# Shaping a Minibinder for a Bacterial DNA-Binding Protein

A valine on one strand of the target, a bacterial DNA-binding protein, offers a hydrophobic resting place to helices 2 and 4 of a 71-residue minibinder.

Target sequence: MAIIREVKAAKLLMGKLAHGADLLEEITKICVDHDIYLGRVEALGAVKKARLGYYNQHVQEYHFYDLNQTLEITTLTGNISIKDGVPVVHAHITLSDKDGHAYGGHLAPGTIIFACEVVIQVLNGPMFERGLDQETGLPLWKMNE

Starting binder: MKKEDIEEFEKIAERFYKYAKAEGYPETIGLYQVFLRDLKRVKSGEMSVEEFKNNKYFKRVKKILKKVESQ

Backbone model:
């Protein structure tokens, strides 16, 4: 059964991220600098290279792979929550090459910005603390009070 | 505040960043960014060296490094 909690919009931040910076690190730094512990993020742009993850559900482990080419950011979507007092930016990204092939996965450190414009929606509500989910092995939101 | 303390903390940040990037998990990047924020506060005088070394983020970073570097 799904567990749902109400949240409310607080404010929106929009910006341009630094050329040559790491995409996950830049978004995370914004969260720390602006005290953002609950929110959503969207972005588009282009990367110089990427490192993506996928979760192998059978062995319950992340596997990472590199895309050592320039790519368009067609979609980045994610949530911002908290674990042990630090912000956690959990994002998935879809990238496309010059021929229109798409690649996607979990955003990992090692994805380097060429150009990126971001929107962060800050939310108010109960804190969504991450913890180990026994069924999946993933650090999901603990939705129990 | 001693310059040697700041240099030590910067080396800790560099060692932790290498681990965080290799590991790839976003919560570890979150801890790294909080550590950097607090180090910036020490450099500016907003946080004392003692306060920094006693906070849970510094202790957690040191604990992780001790575990991975003792291998």
């Amino acid at each position: 059964m799904a567990i749902i909690r109400e949240v409310k919009a607080a404010k929106l931040l929009m910006g341009k991220l630094a050329h040559g910076a790491d995409l996950l690190e830049e978004i995370t730094k914004i969260c720390v600098d602006h005290d953002i512990y609950l929110g959503r993020v969207e972005a588009l742009g282009a990367v110089k290279k990427a490192r993506l993850g996928y979760y192998n559900q059978h062995v319950q482990e992340y596997h990472f792979y590199d895309l050592n080419q320039t790519l368009e950011i067609t979609t980045l979507t994610g949530n911002i929550s908290i674990k042990d007092g630090v912000p956690v930016v959990h994002a998935h990204i879809t990238l496309s090459d010059k021929d229109g092939h798409a690649y996607g996965g979990h955003l990992a450190p090692g994805t380097i910005i060429f150009a990126c414009e971001v929107v962060i929606q800050v939310l108010n509500g109960p804190m969504f603390e991450r913890g180990l989910d026994q069924e999946t092995g993933l650090p999901l939101w603990k939705m129990n009070e | 505040m001693k310059k040697e303390d700041i240099e030590e903390f910067e080396k800790i940040a560099e060692r932790f960043y290498k681990y965080a990037k290799a590991e790839g998990y976003p919560e570890t990047i979150g801890l790294y960014q909080v550590f950097l924020r607090d180090l910036k506060r020490v450099k500016s005088g907003e946080m004392s060296v003692e306060e920094f070394k006693n906070n849970k983020y510094f202790k957690r970073v040191k604990k992780i490094l001790k575990k991975v570097e003792s291998q």

That valine, target V86, meets binder L31, V34 and Y57. Binder helix 2 also lies against a target helix bearing E25, T28, K29 and V32. Every structure and effect on binding described here is computed, not measured.

Each variant is compared with the parent sequence, the best design so far. Residues belong to the binder unless marked as the target's.

## Variant 1

Is Y25->L/V34->L/K56->E harmful or helpful?

Prediction: Neither, apparently, so the parent sequence stays. Loop residue 25 lets go of target Y62, and Y57 loses target G85 and V86, while the longer L34 reaches target P87. The new packing may offset the losses, or those contacts may matter little.

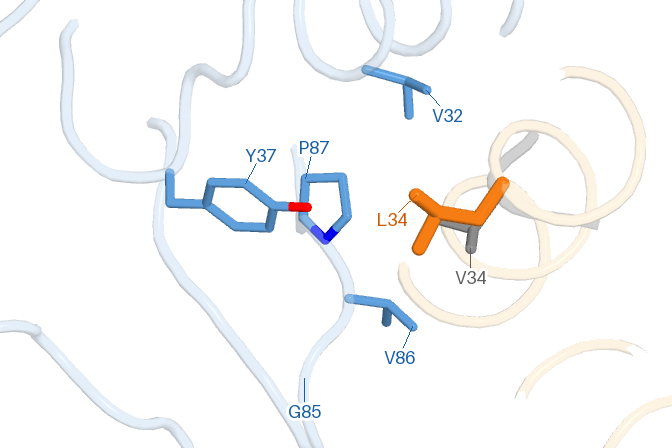
V34->L near target V32, V86 and P87, with the old side chain gray, the new one orange and target residues blue. Only one of the repeated predictions is pictured each time, with dashes for its possible hydrogen bonds; the text goes by what most predictions agree on, which may be fewer bonds.

## Variant 2

Can you tell whether L31->I improves affinity for the target?

Prediction: No, affinity drops, and the mutation is discarded. Both side chains touch target V86 from helix 2, so the contacts do not explain the loss. Isoleucine branches closer to the backbone and may fit this helical position less comfortably.

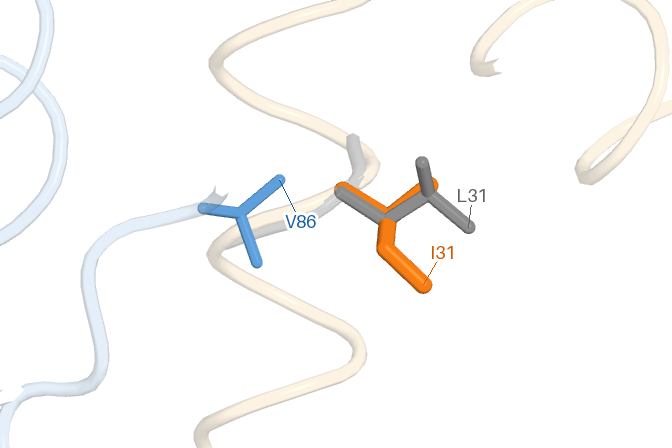
L31->I beside target V86.

## Variant 3

What is K56->E likely to do to binding?

Prediction: Likely nothing, and it is not kept. K56, in helix 4, only grazes target D84 and G85, and glutamate only grazes target D84. Such marginal contact probably explains why reversing the charge matters so little.

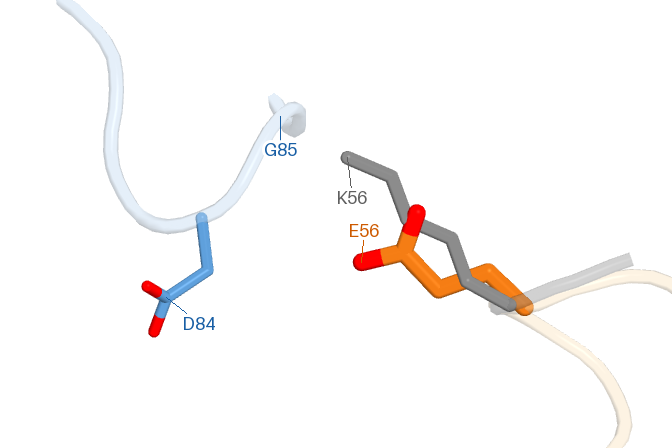
K56->E near target D84 and G85.

## Variant 4

Which better describes E27->I/Q33->H/Y57->W: a stronger binder than the parent sequence, or a weaker one?

Prediction: A far weaker one, so it is set aside. I27 adds target V88, H33 keeps glutamine's neighbours, and R37 gains a salt bridge to target D35. However, W57 lacks tyrosine's hydrogen bond to the target G85 backbone, A22 loses its backbone bond to target R51, and P26 and V34 leave target V88 and V86, respectively. These scattered losses suggest a shifted fit that cannot be blamed on one mutation.

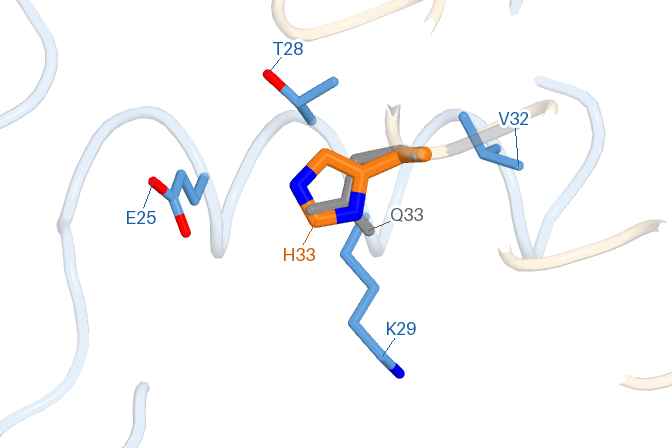
Q33->H among target E25, T28, K29 and V32.

## Variant 5

Does V34->I damage binding to the target?

Prediction: It doesn't; binding is stable, and the parent sequence stands. Isoleucine in helix 2 keeps target V32 and V86 and adds target P87, while Y57 stops packing against target G85. There seems to be room for an extra carbon but no reward for it.

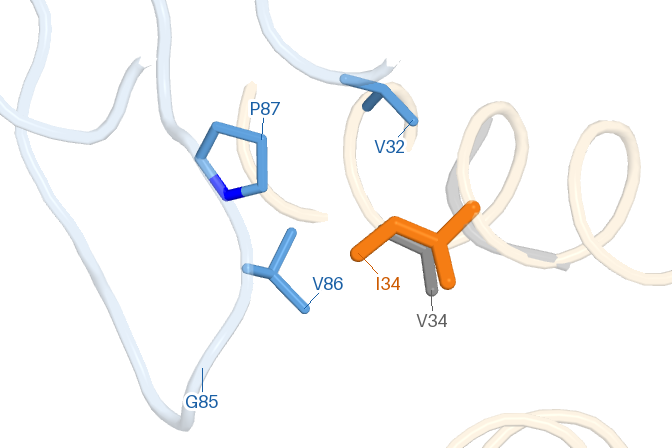
V34->I beside target V32, V86 and P87.

## Variant 6

True or false: compared with the parent sequence, Y17->F/I29->Y/K56->F changes binding very little?

Prediction: False; binding deteriorates sharply, and the variant is dropped. Without a hydroxyl, F17 cannot hydrogen-bond to target E25. Y29 bonds to that glutamate instead and trades target T28 for L24, while F56 leans on target D84. A22 also loses target R51, and L31 loses target V86. The bulky ring at 29 may displace the binder, though it is not tested alone.

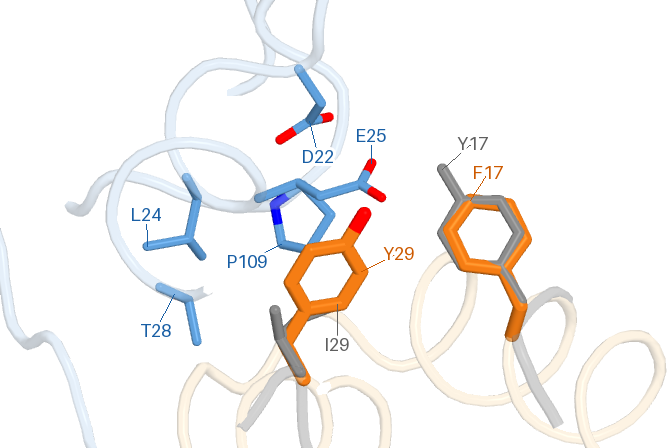
I29->Y and Y17->F near target L24, E25, T28 and P109.

## Variant 7

Is A20->T/G24->I/R37->I harmful or helpful?

Prediction: Very harmful, apparently, and it is rejected. In the parent sequence, R37 rests on target V32, A20 skims target P109, and loop residue G24 skims target R51, F64, A108 and P109. The variant cannot be placed reliably, so its contacts are unknown. Branched side chains may crowd the spaces that alanine and glycine occupy.

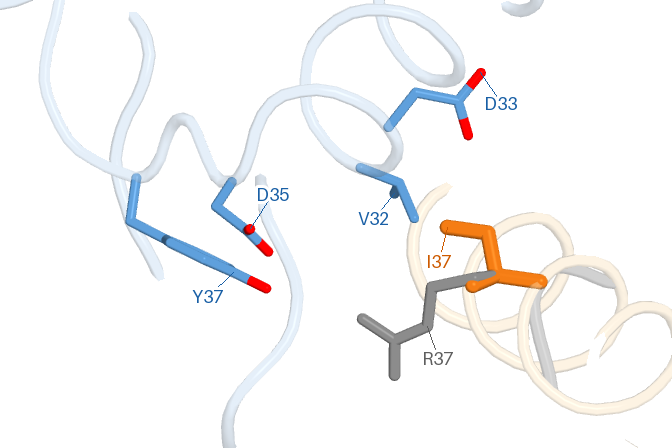
R37->I, laid onto the parent sequence's pose, near target V32, D33, D35 and Y37.

## Variant 8

Would you say P26->E/Q33->F/K40->R improves affinity for the target?

Prediction: Yes, affinity improves, and this becomes the parent sequence. All three mutations lie in helix 2. Where proline touches only target V88, E26 also reaches target L24 and V89 and hydrogen-bonds to target H106. F33 adds target E25 to glutamine's contacts. K40 sits near the like-charged target K29, whereas R40 forms a salt bridge with target D33. Each change is chemically plausible, but their contributions are not separated.

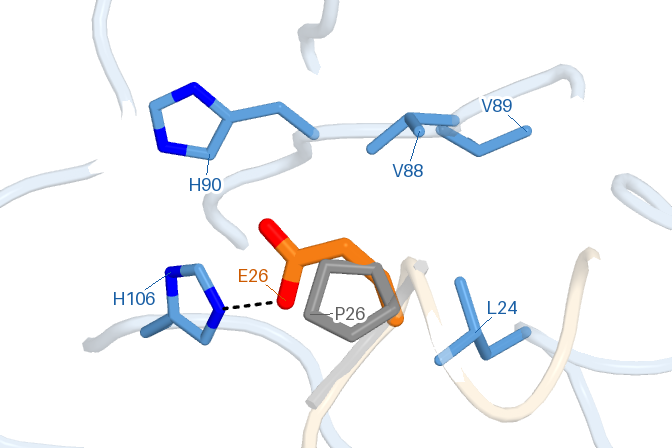
P26->E among target L24, V88, V89 and H106.

## Variant 9

What is R60->M likely to do to binding?

Prediction: Likely nothing, so R60 stays. From helix 4, arginine makes a salt bridge and a hydrogen bond with target D84, which methionine scarcely reaches. Competition from water may leave these polar contacts with little net value.

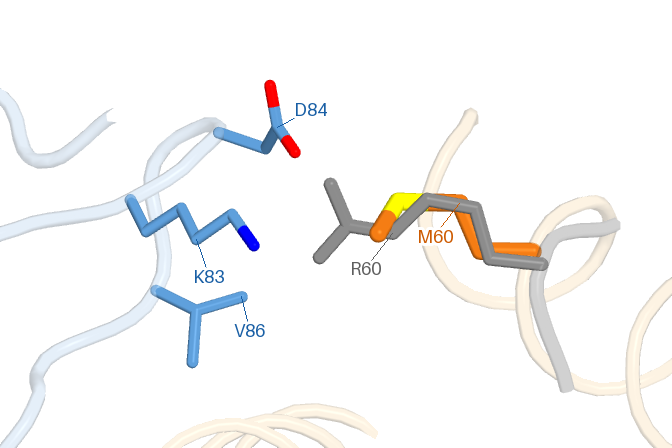
R60->M near target K83, D84 and V86.

## Variant 10

Is the F33->T variant a stronger binder than the parent sequence, or a weaker one?

Prediction: Neither; it binds equivalently, and F33 remains. Threonine gives up target E25 but keeps target T28, K29 and V32. Nearby, E27 gains target V88, I29 gains target L24, and L31 leaves target V86. The ring appears dispensable, hinting that the gain in variant 8 owes more to E26, R40 or both.

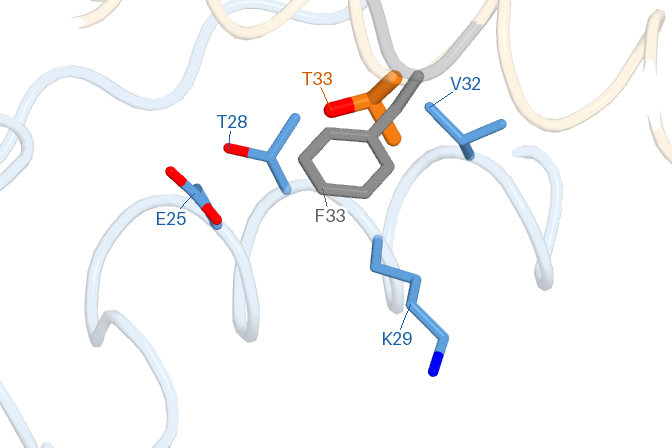
F33->T facing target E25, T28, K29 and V32.

## Variant 11

In your assessment, does Y25->F/E26->I/F33->V damage binding?

Prediction: It does; binding suffers greatly, and the parent sequence is retained. I26 nestles among target L24, V88, H90 and H106, but its side chain cannot hydrogen-bond. F25 loosens from target Y62, V33 loses target E25, and L31 leaves target V86. Since positions 25 and 33 tolerate other replacements, losing E26 is the leading suspect, though unproven.

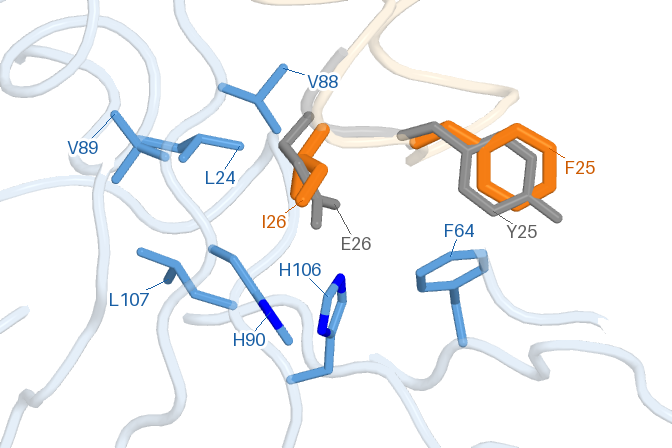
E26->I and Y25->F near target L24, F64, V88, H90 and H106.

## Variant 12

True or false: R60->K makes very little difference to binding?

Prediction: True, and it is not adopted. Lysine preserves the salt bridge with target D84 but not the hydrogen bond to its backbone. Together with the methionine result, this suggests a permissive position.

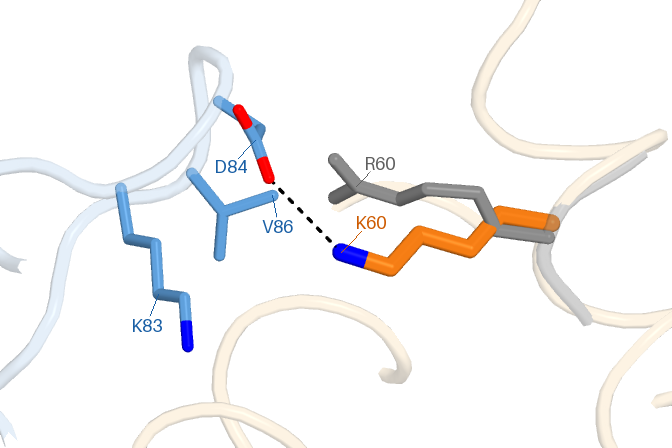
R60->K beside target K83, D84 and V86.

## Variant 13

Is K21->P/F33->P/K56->A harmful or helpful?

Prediction: Severely harmful, apparently, so it is abandoned. In the parent sequence, the K21 backbone bonds to target R51, F33 covers the target helix, and K56 bonds to the target D84 backbone. No dependable arrangement emerges for the variant. Proline lacks the amide hydrogen that helices rely on, so distortion of helices 1 and 2 is a reasonable inference.

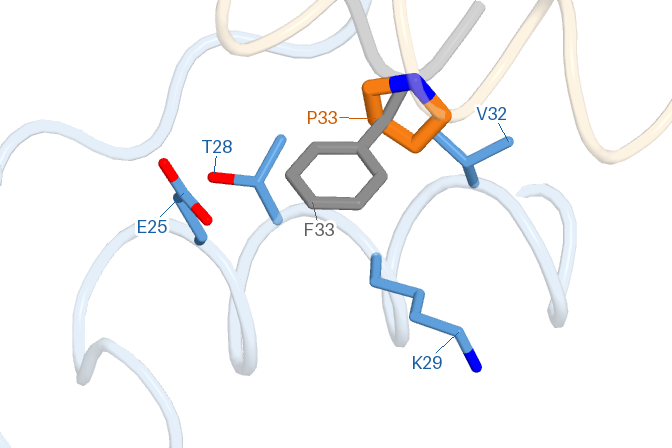
F33->P with target E25, T28, K29 and V32.

## Variant 14

Can you tell whether Y17->H improves affinity for the target?

Prediction: Yes, affinity improves, and H17 joins the parent sequence. From helix 1, both rings lie against target E25 and hydrogen-bond to it, so the contacts leave the gain unexplained. Histidine is smaller and can carry a positive charge, either of which might suit an acidic partner.

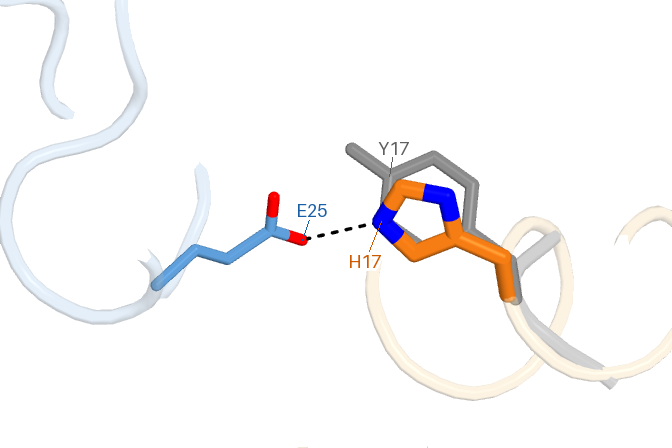
Y17->H beside target E25.

## Variant 15

What is K21->V/Y57->H/K62->R likely to do to binding?

Prediction: Likely nothing, and the parent sequence is unchanged. V21 still touches target P109 and bonds to target R51, presumably because that bond uses the backbone. H57 exchanges tyrosine's contacts with target G85 and V86 for a bond to the target D84 backbone, which R60 relinquishes. Neither residue at 62 engages the target consistently.

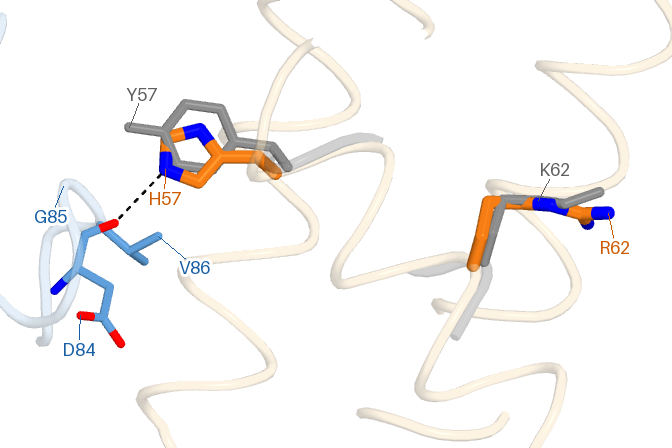
Y57->H and K62->R with target D84, G85 and V86.

## Variant 16

Which better describes E26->V/E27->N/L31->R: a stronger binder than the parent sequence, or a weaker one?

Prediction: A weaker one, so it is not carried forward. V26 loses target V89 and the bond to target H106, neutral N27 forfeits a salt bridge with target K83, and A22 loses its bond to target R51. R31 keeps target V86 and gains a salt bridge with target D84, seemingly too little to compensate. No single mutation is isolated.

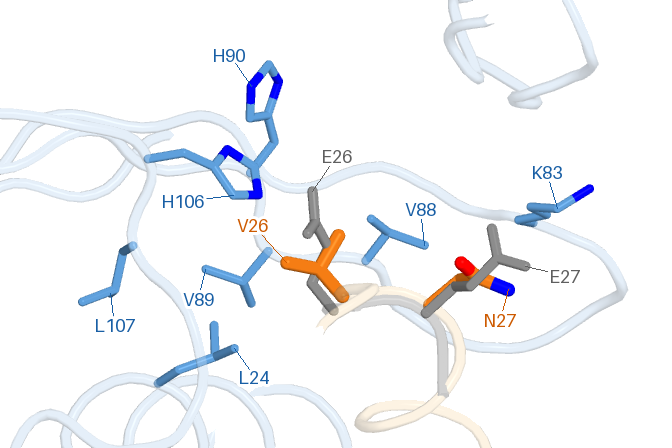
E26->V and E27->N near target L24, K83, V88, V89 and H106.

## What this target wants

The best design is variant 14, which carries P26->E/Q33->F/K40->R plus Y17->H. It is predicted to bind far better than the starting binder, with a confidently modelled interface.

Final binder: MKKEDIEEFEKIAERFHKYAKAEGYEETIGLYFVFLRDLRRVKSGEMSVEEFKNNKYFKRVKKILKKVESQ

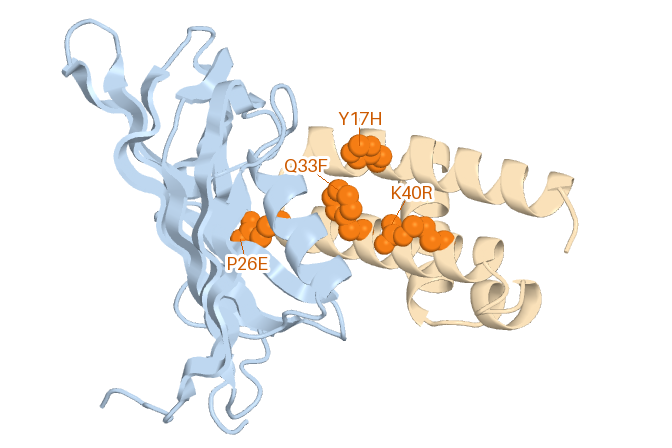
The final complex, with the target pale blue, the binder pale orange and side chains that differ from the start as orange spheres.

The predictions favor a helix 2 with a hydrophobic middle and charged ends. I29, L31 and V34 cover target T28, P109, V86 and V32, with leucine preferred to isoleucine at 31. At one end, glutamates at 26 and 27 pair with target H106 and K83, respectively; at the other, arginine at 40 meets target D33. Support for these charged residues comes only from combined mutations, whereas histidine at 17, facing target E25, improves predicted binding on its own.

Position 33 accepts threonine, 34 accepts slightly larger aliphatic side chains, and 56 and 60 tolerate changes in charge. The predictions argue against prolines within helices and, more tentatively, against added bulk at 20, 24 or 29 and hydrophobic replacements for E26. They also favor keeping the A22 backbone bonded to target R51, since every variant that loses this bond fares worse.